User: I have a 63-residue minibinder for a restriction endonuclease PLD domain-containing protein from Gammaproteobacteria. How does it sit on its target?

Target: MDIKLTNNSKYENHLTLLSSLIESSDESILCSGWIKPEGIQAIRSAIEAALRKKAKITIISNEFHTKGSSAKIISEWPEVSHFMAKKKHGTIHSKIYYFQTNDSYDAVIGSANITQGGLSSSDELSVHLTGKVGEDIQIRIKEYLDEMQNYLQAQP

Starting design: MRIVSEERARRILRELLDEPLPPDEEEKFAEALLSLMAIFDADSEEFREIFGRRYDEYREERS

In silico complex, binder last:
């Protein structure tokens, strides 16, 4: 397992990193408490490229902060699984981006929401983990995301 | 799913670092730590050993 920290700088930012990971992965799970239209539009081409390759994409967010324009854009992709936490579920504050191809994974976990600020223009910080499926850290991340999805599905 | 707070994240961050951060950096590091604390037990020695060292290394590279 390898661990790096990443931020939003002039030459490298979350938009570039996440777009590259979305395009190159068989499975992507994007968990962000806040999704703005400008943020989802910025990663649109990466999402569409991944869908053309039949990648599995899941998006998890708070309904209050995503409904309307952002949810409408996401609904243009019927292949994308979109789970929104309602007020009764509590508020998602974590920003967790998980990517898997075969036996390898990447995870980007930090402060960056799917917004123009979070992806590029604001000062943000994330841990970028790289490793193998089956490592203890990978299992914990994947279990957390699976549990969140199950909770949201069980409590429509 | 772990219940976490910004205040707890700031406390843990200060425990992980040898020297205090400027307030603006502390805020971003704490927000990033908050996302990690949703998944990991931040009070465990394992967490502090794995992630605490990386935060110190990142701070030193930027100073």
């Amino acid at each position: 397992m390898d661990i790096k920290l990443t931020n939003n700088s002039k030459y490298e930012n979350h938009l570039t990193l996440l777009s590259s990971l979305i395009e190159s992965s068989d499975e992507s799970i994007l968990c962000s408490g806040w999704i703005k239209p400008e943020g989802i539009q910025a990663i649109r081409s990466a999402i569409e490229a991944a869908l053309r390759k039949k990648a599995k994409i899941t998006i998890i967010s708070n309904e209050f902060h995503t409904k309307g324009s952002s949810a409408k854009i996401i609904s243009e992709w019927p292949e994308v699984s979109h789970f929104m936490a309602k007020k009764k579920h509590g508020t998602i504050h974590s920003k967790i981006y998980y990517f898997q191809t075969n036996d390898s994974y990447d995870a980007v976990i930090g402060s960056a929401n799917i917004t123009q600020g979070g992806l590029s223009s604001s000062d943000e910080l994330s841990v970028h983990l790289t490793g193998k499926v089956g490592e203890d850290i990978q299992i914990r991340i994947k279990e957390y995301l699976d549990e969140m999805q199950n909770y949201l599905q069980a409590q429509p | 799913m772990r219940i976490v707070s910004e205040e707890r994240a700031r406390r843990i961050l200060r425990e992980l670092l040898d020297e205090p951060l400027p307030p603006d950096e502390e805020e971003k590091f704490a927000e990033a730590l908050l996302s990690l604390m949703a998944i990991f037990d931040a009070d465990s020695e394992e967490f502090r050993e794995i992630f605490g060292r990386r935060y110190d290394e990142y701070r030193e590279e930027r100073s």

Advisor: Every structure and binding outcome here is computed, not measured. The binder's second helix lays Ala32, Leu36 and Ile39 against a largely hydrophobic surface, with Ser35 hydrogen-bonding to the target's backbone. Its third helix covers target Ile3 and Leu5. Each step is compared with the reference, the best design so far, initially this one.

User: Does the variant with valine in place of Ser35 and tyrosine in place of Arg54 lose affinity?

Advisor: Yes, predicted affinity falls sharply. Ser35 hydrogen-bonds to the backbone of target Lys95 and Gly110, while Arg54 rests on target Ile3. The variant has no reliable pose. Valine cannot make serine's side-chain hydrogen bonds, but either substitution could be responsible.

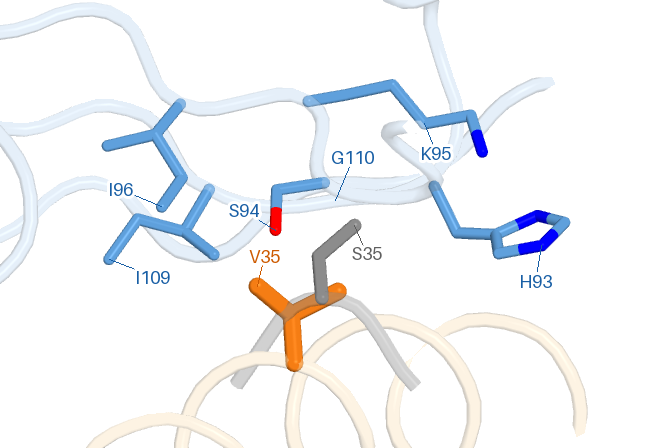
Valine (orange) in place of Ser35 (gray), with target residues including Lys95 and Gly110 in blue. Dashes in these pictures mark polar contacts in a single prediction; only those that persist from model to model count as bonds in the text.

User: How would methionine in place of Lys28 change the interaction?

Advisor: It likely wouldn't change predicted binding, so the reference stays. Lysine forms a salt bridge with target Glu124 and a hydrogen bond to Asp123's backbone. Methionine touches both and adds target Leu125, perhaps trading polar bonds for comparable packing.

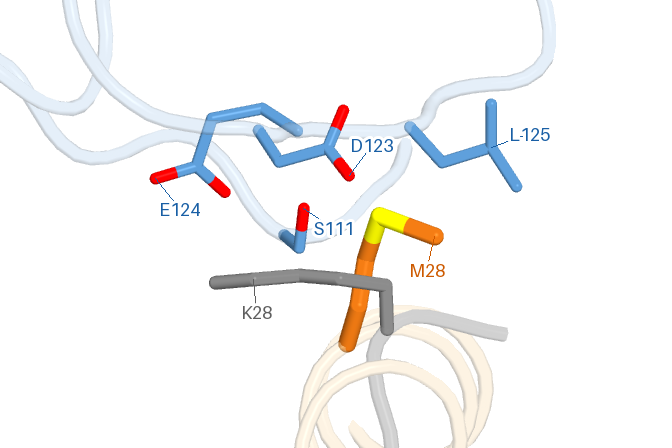
Methionine in place of Lys28, beside target Asp123, Glu124 and Leu125.

User: Do isoleucine in place of Phe40 and lysine in place of Glu46 make the binder stickier?

Advisor: No, it is predicted to be far less sticky, with no dependable placement. Phe40 lies against target Ile137, Arg140 and Ile141, and Glu46 pairs with that arginine. Losing the ring could loosen packing, and lysine could repel the arginine; this step cannot separate the two.

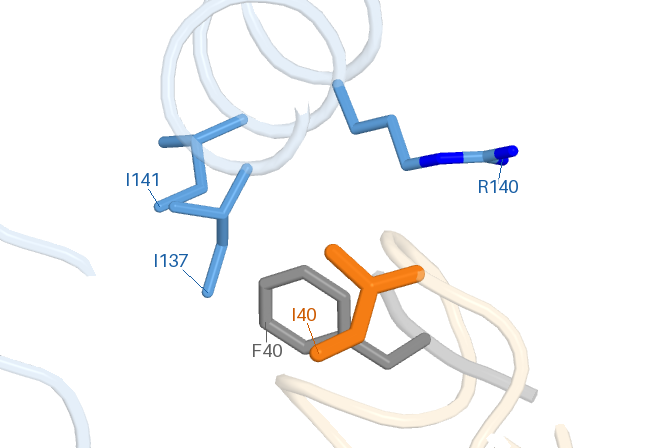
Isoleucine in place of Phe40, near target Ile137, Arg140 and Ile141.

User: Lysine in place of Leu36: keep or toss, binding-wise?

Advisor: Toss; modelled binding worsens greatly. Leucine sits on target Ile109 and Val127. Lysine's position is uncertain, but burying a charge against these hydrophobic strand residues would probably be costly.

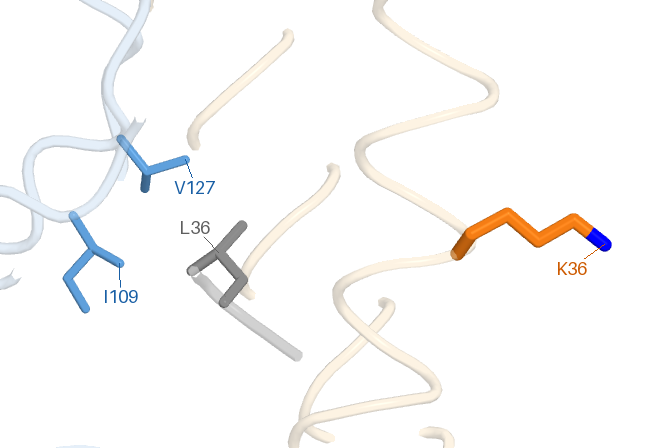
Lysine in place of Leu36, overlaid on the reference pose beside target Ile109 and Val127.

User: Does the variant with tyrosines in place of Ser35 and Ile39 lose affinity?

Advisor: Yes, a large loss is predicted, and no clear pose emerges. Ser35 lies close to the target's backbone, and Ile39 nestles among target Ile96, Arg140, Ile141 and Tyr144. Either site may lack room for a ring.

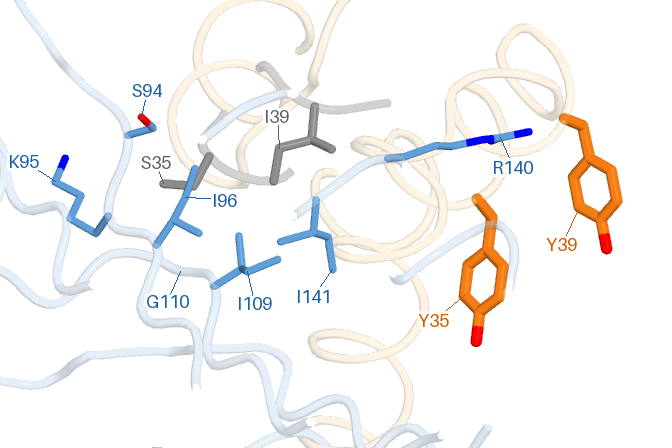
Tyrosines in place of Ser35 and Ile39, overlaid on the reference pose near target Lys95, Ile96, Gly110 and Ile141.

User: How would leucine in place of Glu31 change the interaction?

Advisor: It would be expected to weaken it greatly. Glu31 sits near target Glu124, so removing its charge might seem helpful. The old contacts don't explain the loss, and the new ones are uncertain.

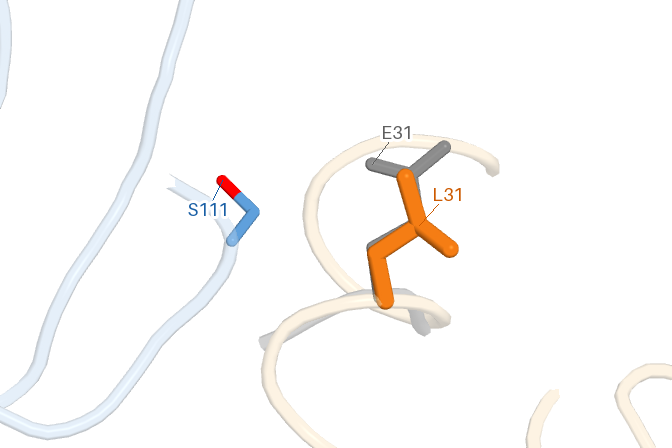
Leucine in place of Glu31, near target Ser111.

User: Does isoleucine in place of Met1 make the binder stickier?

Advisor: No, less sticky in the prediction. Met1 leans on target Tyr144. A shorter, branched side chain may reach that helix less easily, though there is no trustworthy pose to check.

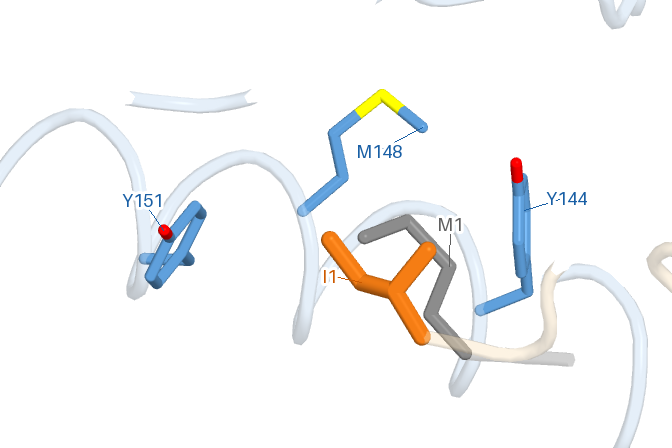
Isoleucine in place of Met1, with target Tyr144, Met148 and Tyr151.

User: Alanine in place of Ser35: keep or toss?

Advisor: Toss; computed binding is much worse, and the placement is unsettled. Alanine adds no bulk and simply removes the hydroxyl, suggesting that serine's hydrogen bonds to target Lys95 and Gly110 matter.

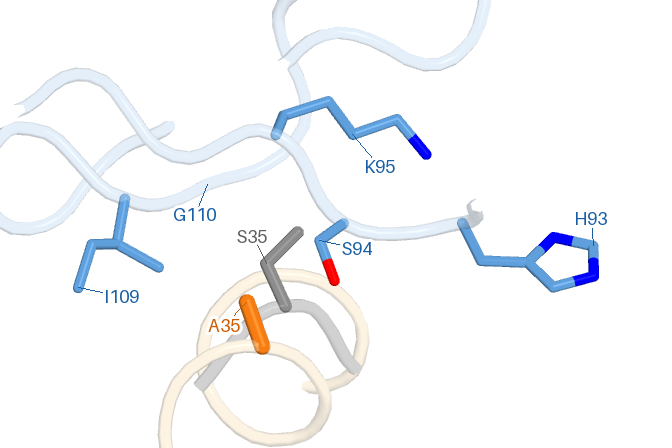
Alanine in place of Ser35, beside target Ser94, Lys95 and Gly110.

User: Does the variant with valine in place of Ala38 lose affinity?

Advisor: Yes, predicted affinity drops. Alanine's methyl group meets target Tyr144. Without a firm pose the cause is unclear, but valine may crowd that ring, and it suits helices less well.

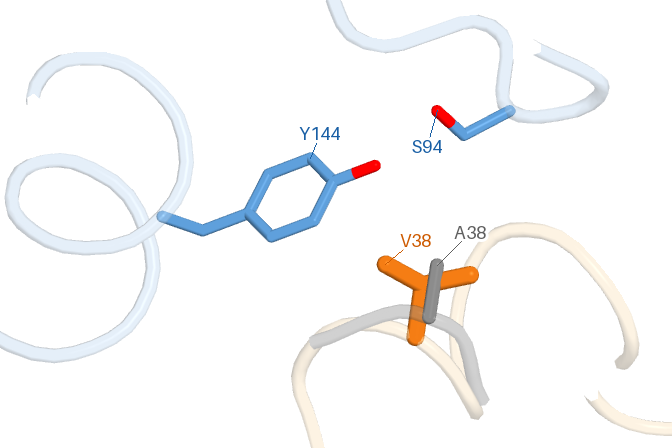
Valine in place of Ala38, near target Ser94 and Tyr144.

User: How would phenylalanine in place of Leu36 change the interaction?

Advisor: It would weaken it, according to the prediction. The ring cannot be placed reliably at leucine's site on target Ile109 and Val127. Together with the lysine result, this suggests that shape matters alongside hydrophobicity.

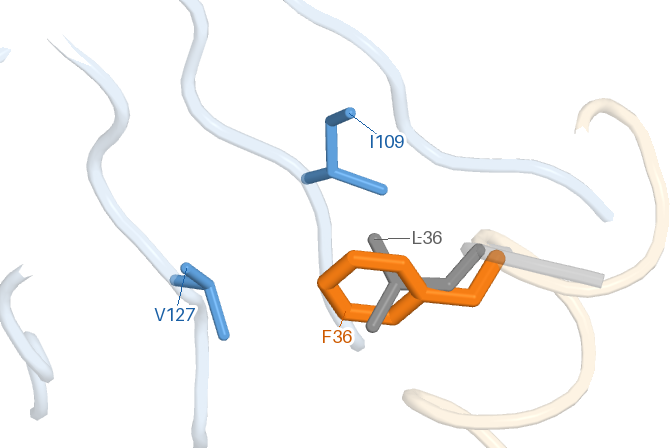
Phenylalanine in place of Leu36, with target Ile109 and Val127.

User: Does tryptophan in place of Tyr55 make the binder stickier?

Advisor: No, it is modelled as less sticky. Tyrosine rests on target Leu5. Tryptophan's contacts are uncertain, but its double ring may be too large here.

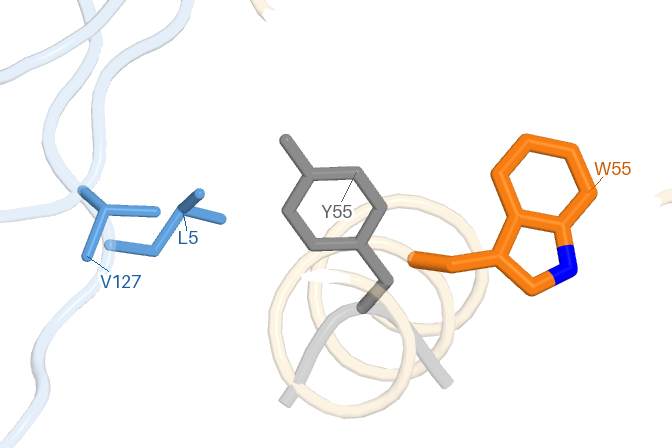
Tryptophan in place of Tyr55, near target Leu5 and Val127.

User: Glutamate in place of Phe40: keep or toss?

Advisor: Toss; predicted binding deteriorates sharply, leaving no convincing pose. A charged carboxylate is probably a poor replacement for the ring covering target Ile137 and Ile141, even with Arg140 beside them.

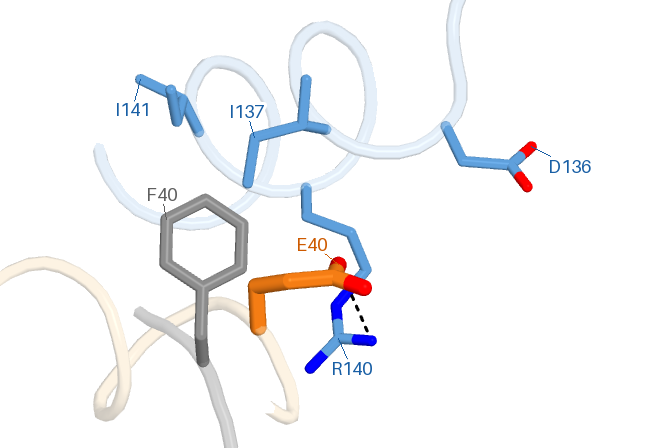
Glutamate in place of Phe40, with target Asp136, Ile137, Arg140 and Ile141.

User: Does the variant with phenylalanine in place of Tyr55 lose affinity?

Advisor: No, it gains predicted affinity and becomes the reference. The ring still touches target Leu5 and now also meets Val127. Shedding the hydroxyl plausibly lets it settle into this hydrophobic patch without tryptophan's bulk.

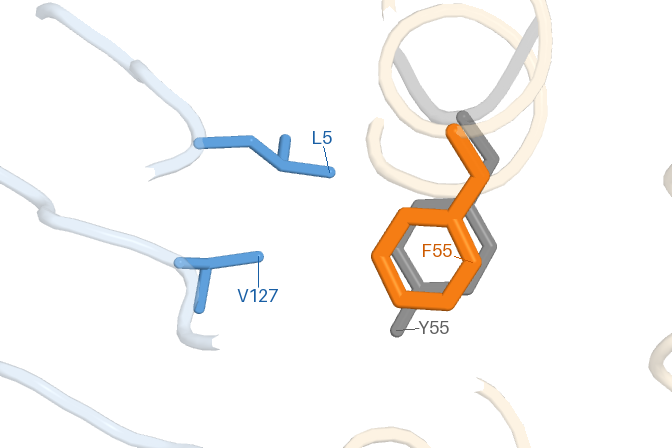
Phenylalanine in place of Tyr55, near target Leu5 and Val127.

User: How would arginine in place of Leu34 change the interaction?

Advisor: It would be expected to strengthen it greatly, so Arg34 joins Phe55 in the reference. Leucine has no consistent target contact, whereas arginine lies against target His93, so its longer reach may help. Elsewhere, binder Met1 gains target Met148, while binder Phe55 leaves target Leu5 and binder Arg54 loses a hydrogen bond to target Ile3's backbone.

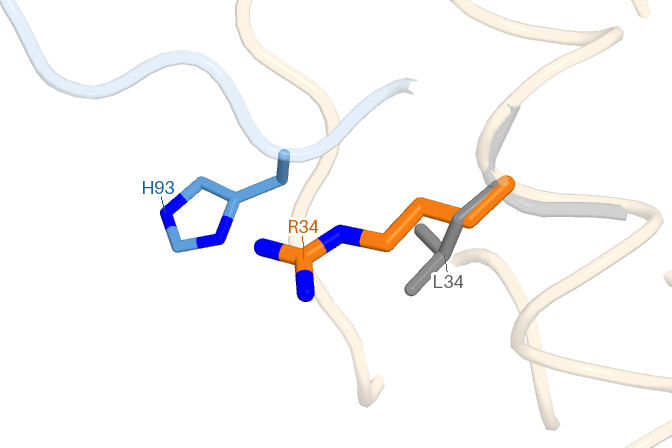
Arginine in place of Leu34, beside target His93.

User: Does methionine in place of Lys28 make this reference stickier?

Advisor: No, about equally sticky by prediction, so it isn't adopted. Methionine again exchanges the salt bridge with target Glu124 for packing that extends to Leu125. Binder Glu31 also gains a salt bridge with target Lys95, without evident net benefit.

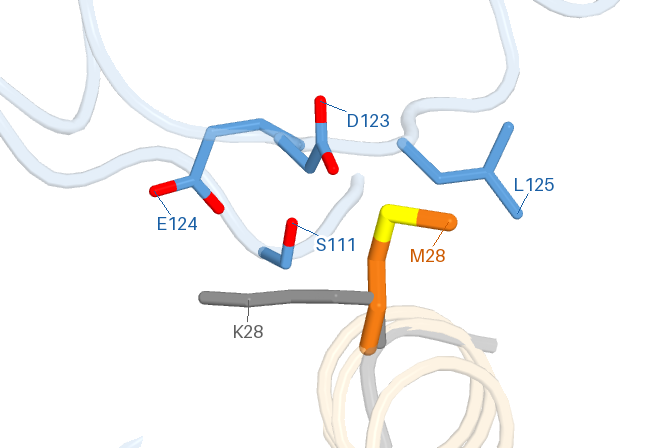
Methionine in place of Lys28, with target Asp123, Glu124 and Leu125.

User: Lysine in place of Glu27, plus methionine in place of Lys28: keep or toss?

Advisor: Keep; predicted binding improves, and both enter the reference. Met28 contacts target Asp123, Glu124 and Leu125, as it does alone. That points to Lys27, by itself or in combination, yet neither residue at position 27 steadily touches the target. A positive charge might suit the target's acidic loop from a distance, but direct contacts don't explain the gain.

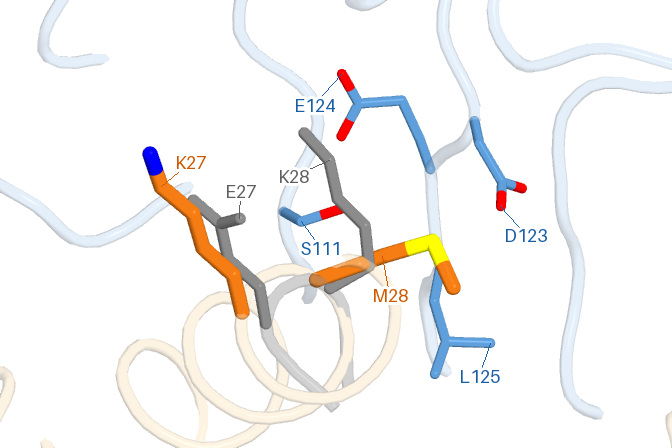
Lysine in place of Glu27 and methionine in place of Lys28, with target Asp123, Glu124 and Leu125.

User: Does the variant with aspartate in place of Ser44 lose affinity?

Advisor: Yes, computed affinity falls steeply, so the reference stands. This loop serine has no lasting target contact, and the variant cannot be placed with confidence. The contacts offer no explanation.

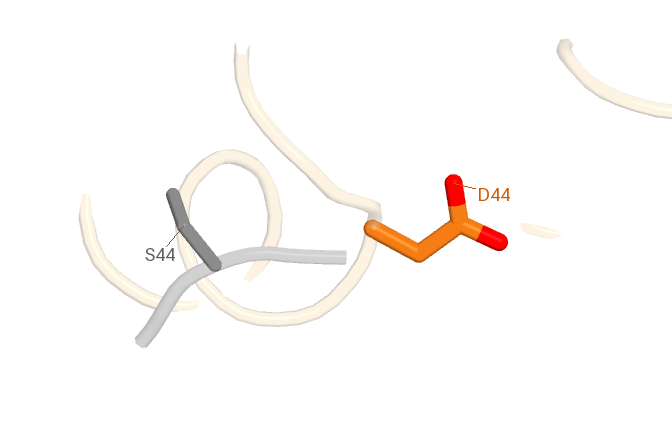
Aspartate in place of Ser44, overlaid on the reference pose, with no target residue close enough to draw.

User: Which design comes out best?

Advisor: The one carrying Lys27, Met28, Arg34 and Phe55. It is predicted to bind far better than the start, with a confidently modelled interface.

Final design: MRIVSEERARRILRELLDEPLPPDEEKMFAEALRSLMAIFDADSEEFREIFGRRFDEYREERS

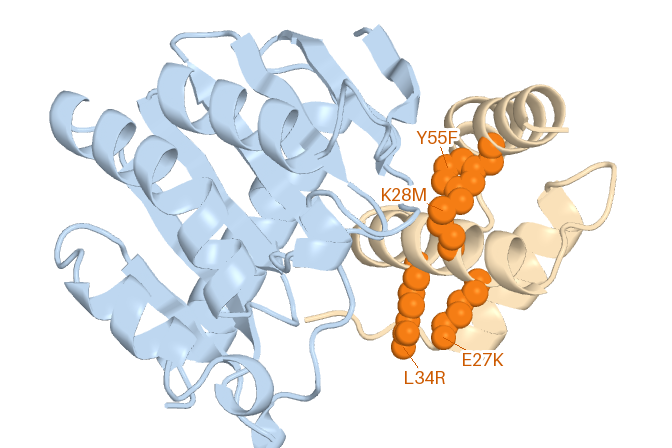
The final complex, with the target pale blue, the binder pale orange and side chains that differ from the start as orange spheres.

User: What does this target want from a binder?

Advisor: The predictions favor a closely fitted second helix: serine at 35 to hydrogen-bond with the target's backbone, leucine at 36, a small alanine at 38 and hydrophobic Ile39, followed by Phe40 in the loop. Around that core, they favor arginine at 34 reaching target His93, phenylalanine at 55 against target Val127, and methionine at 1. Position 28 accepts lysine or methionine, and lysine at 27 is favored alongside the latter.

They disfavor a charge like lysine's at 36 or glutamate's at 40, extra bulk at 36, 38 or 55, and replacing Ser35. They also favor keeping Glu31, which pairs with target Lys95 in the final design, and avoiding aspartate at 44, even though that position lies outside the contact surface.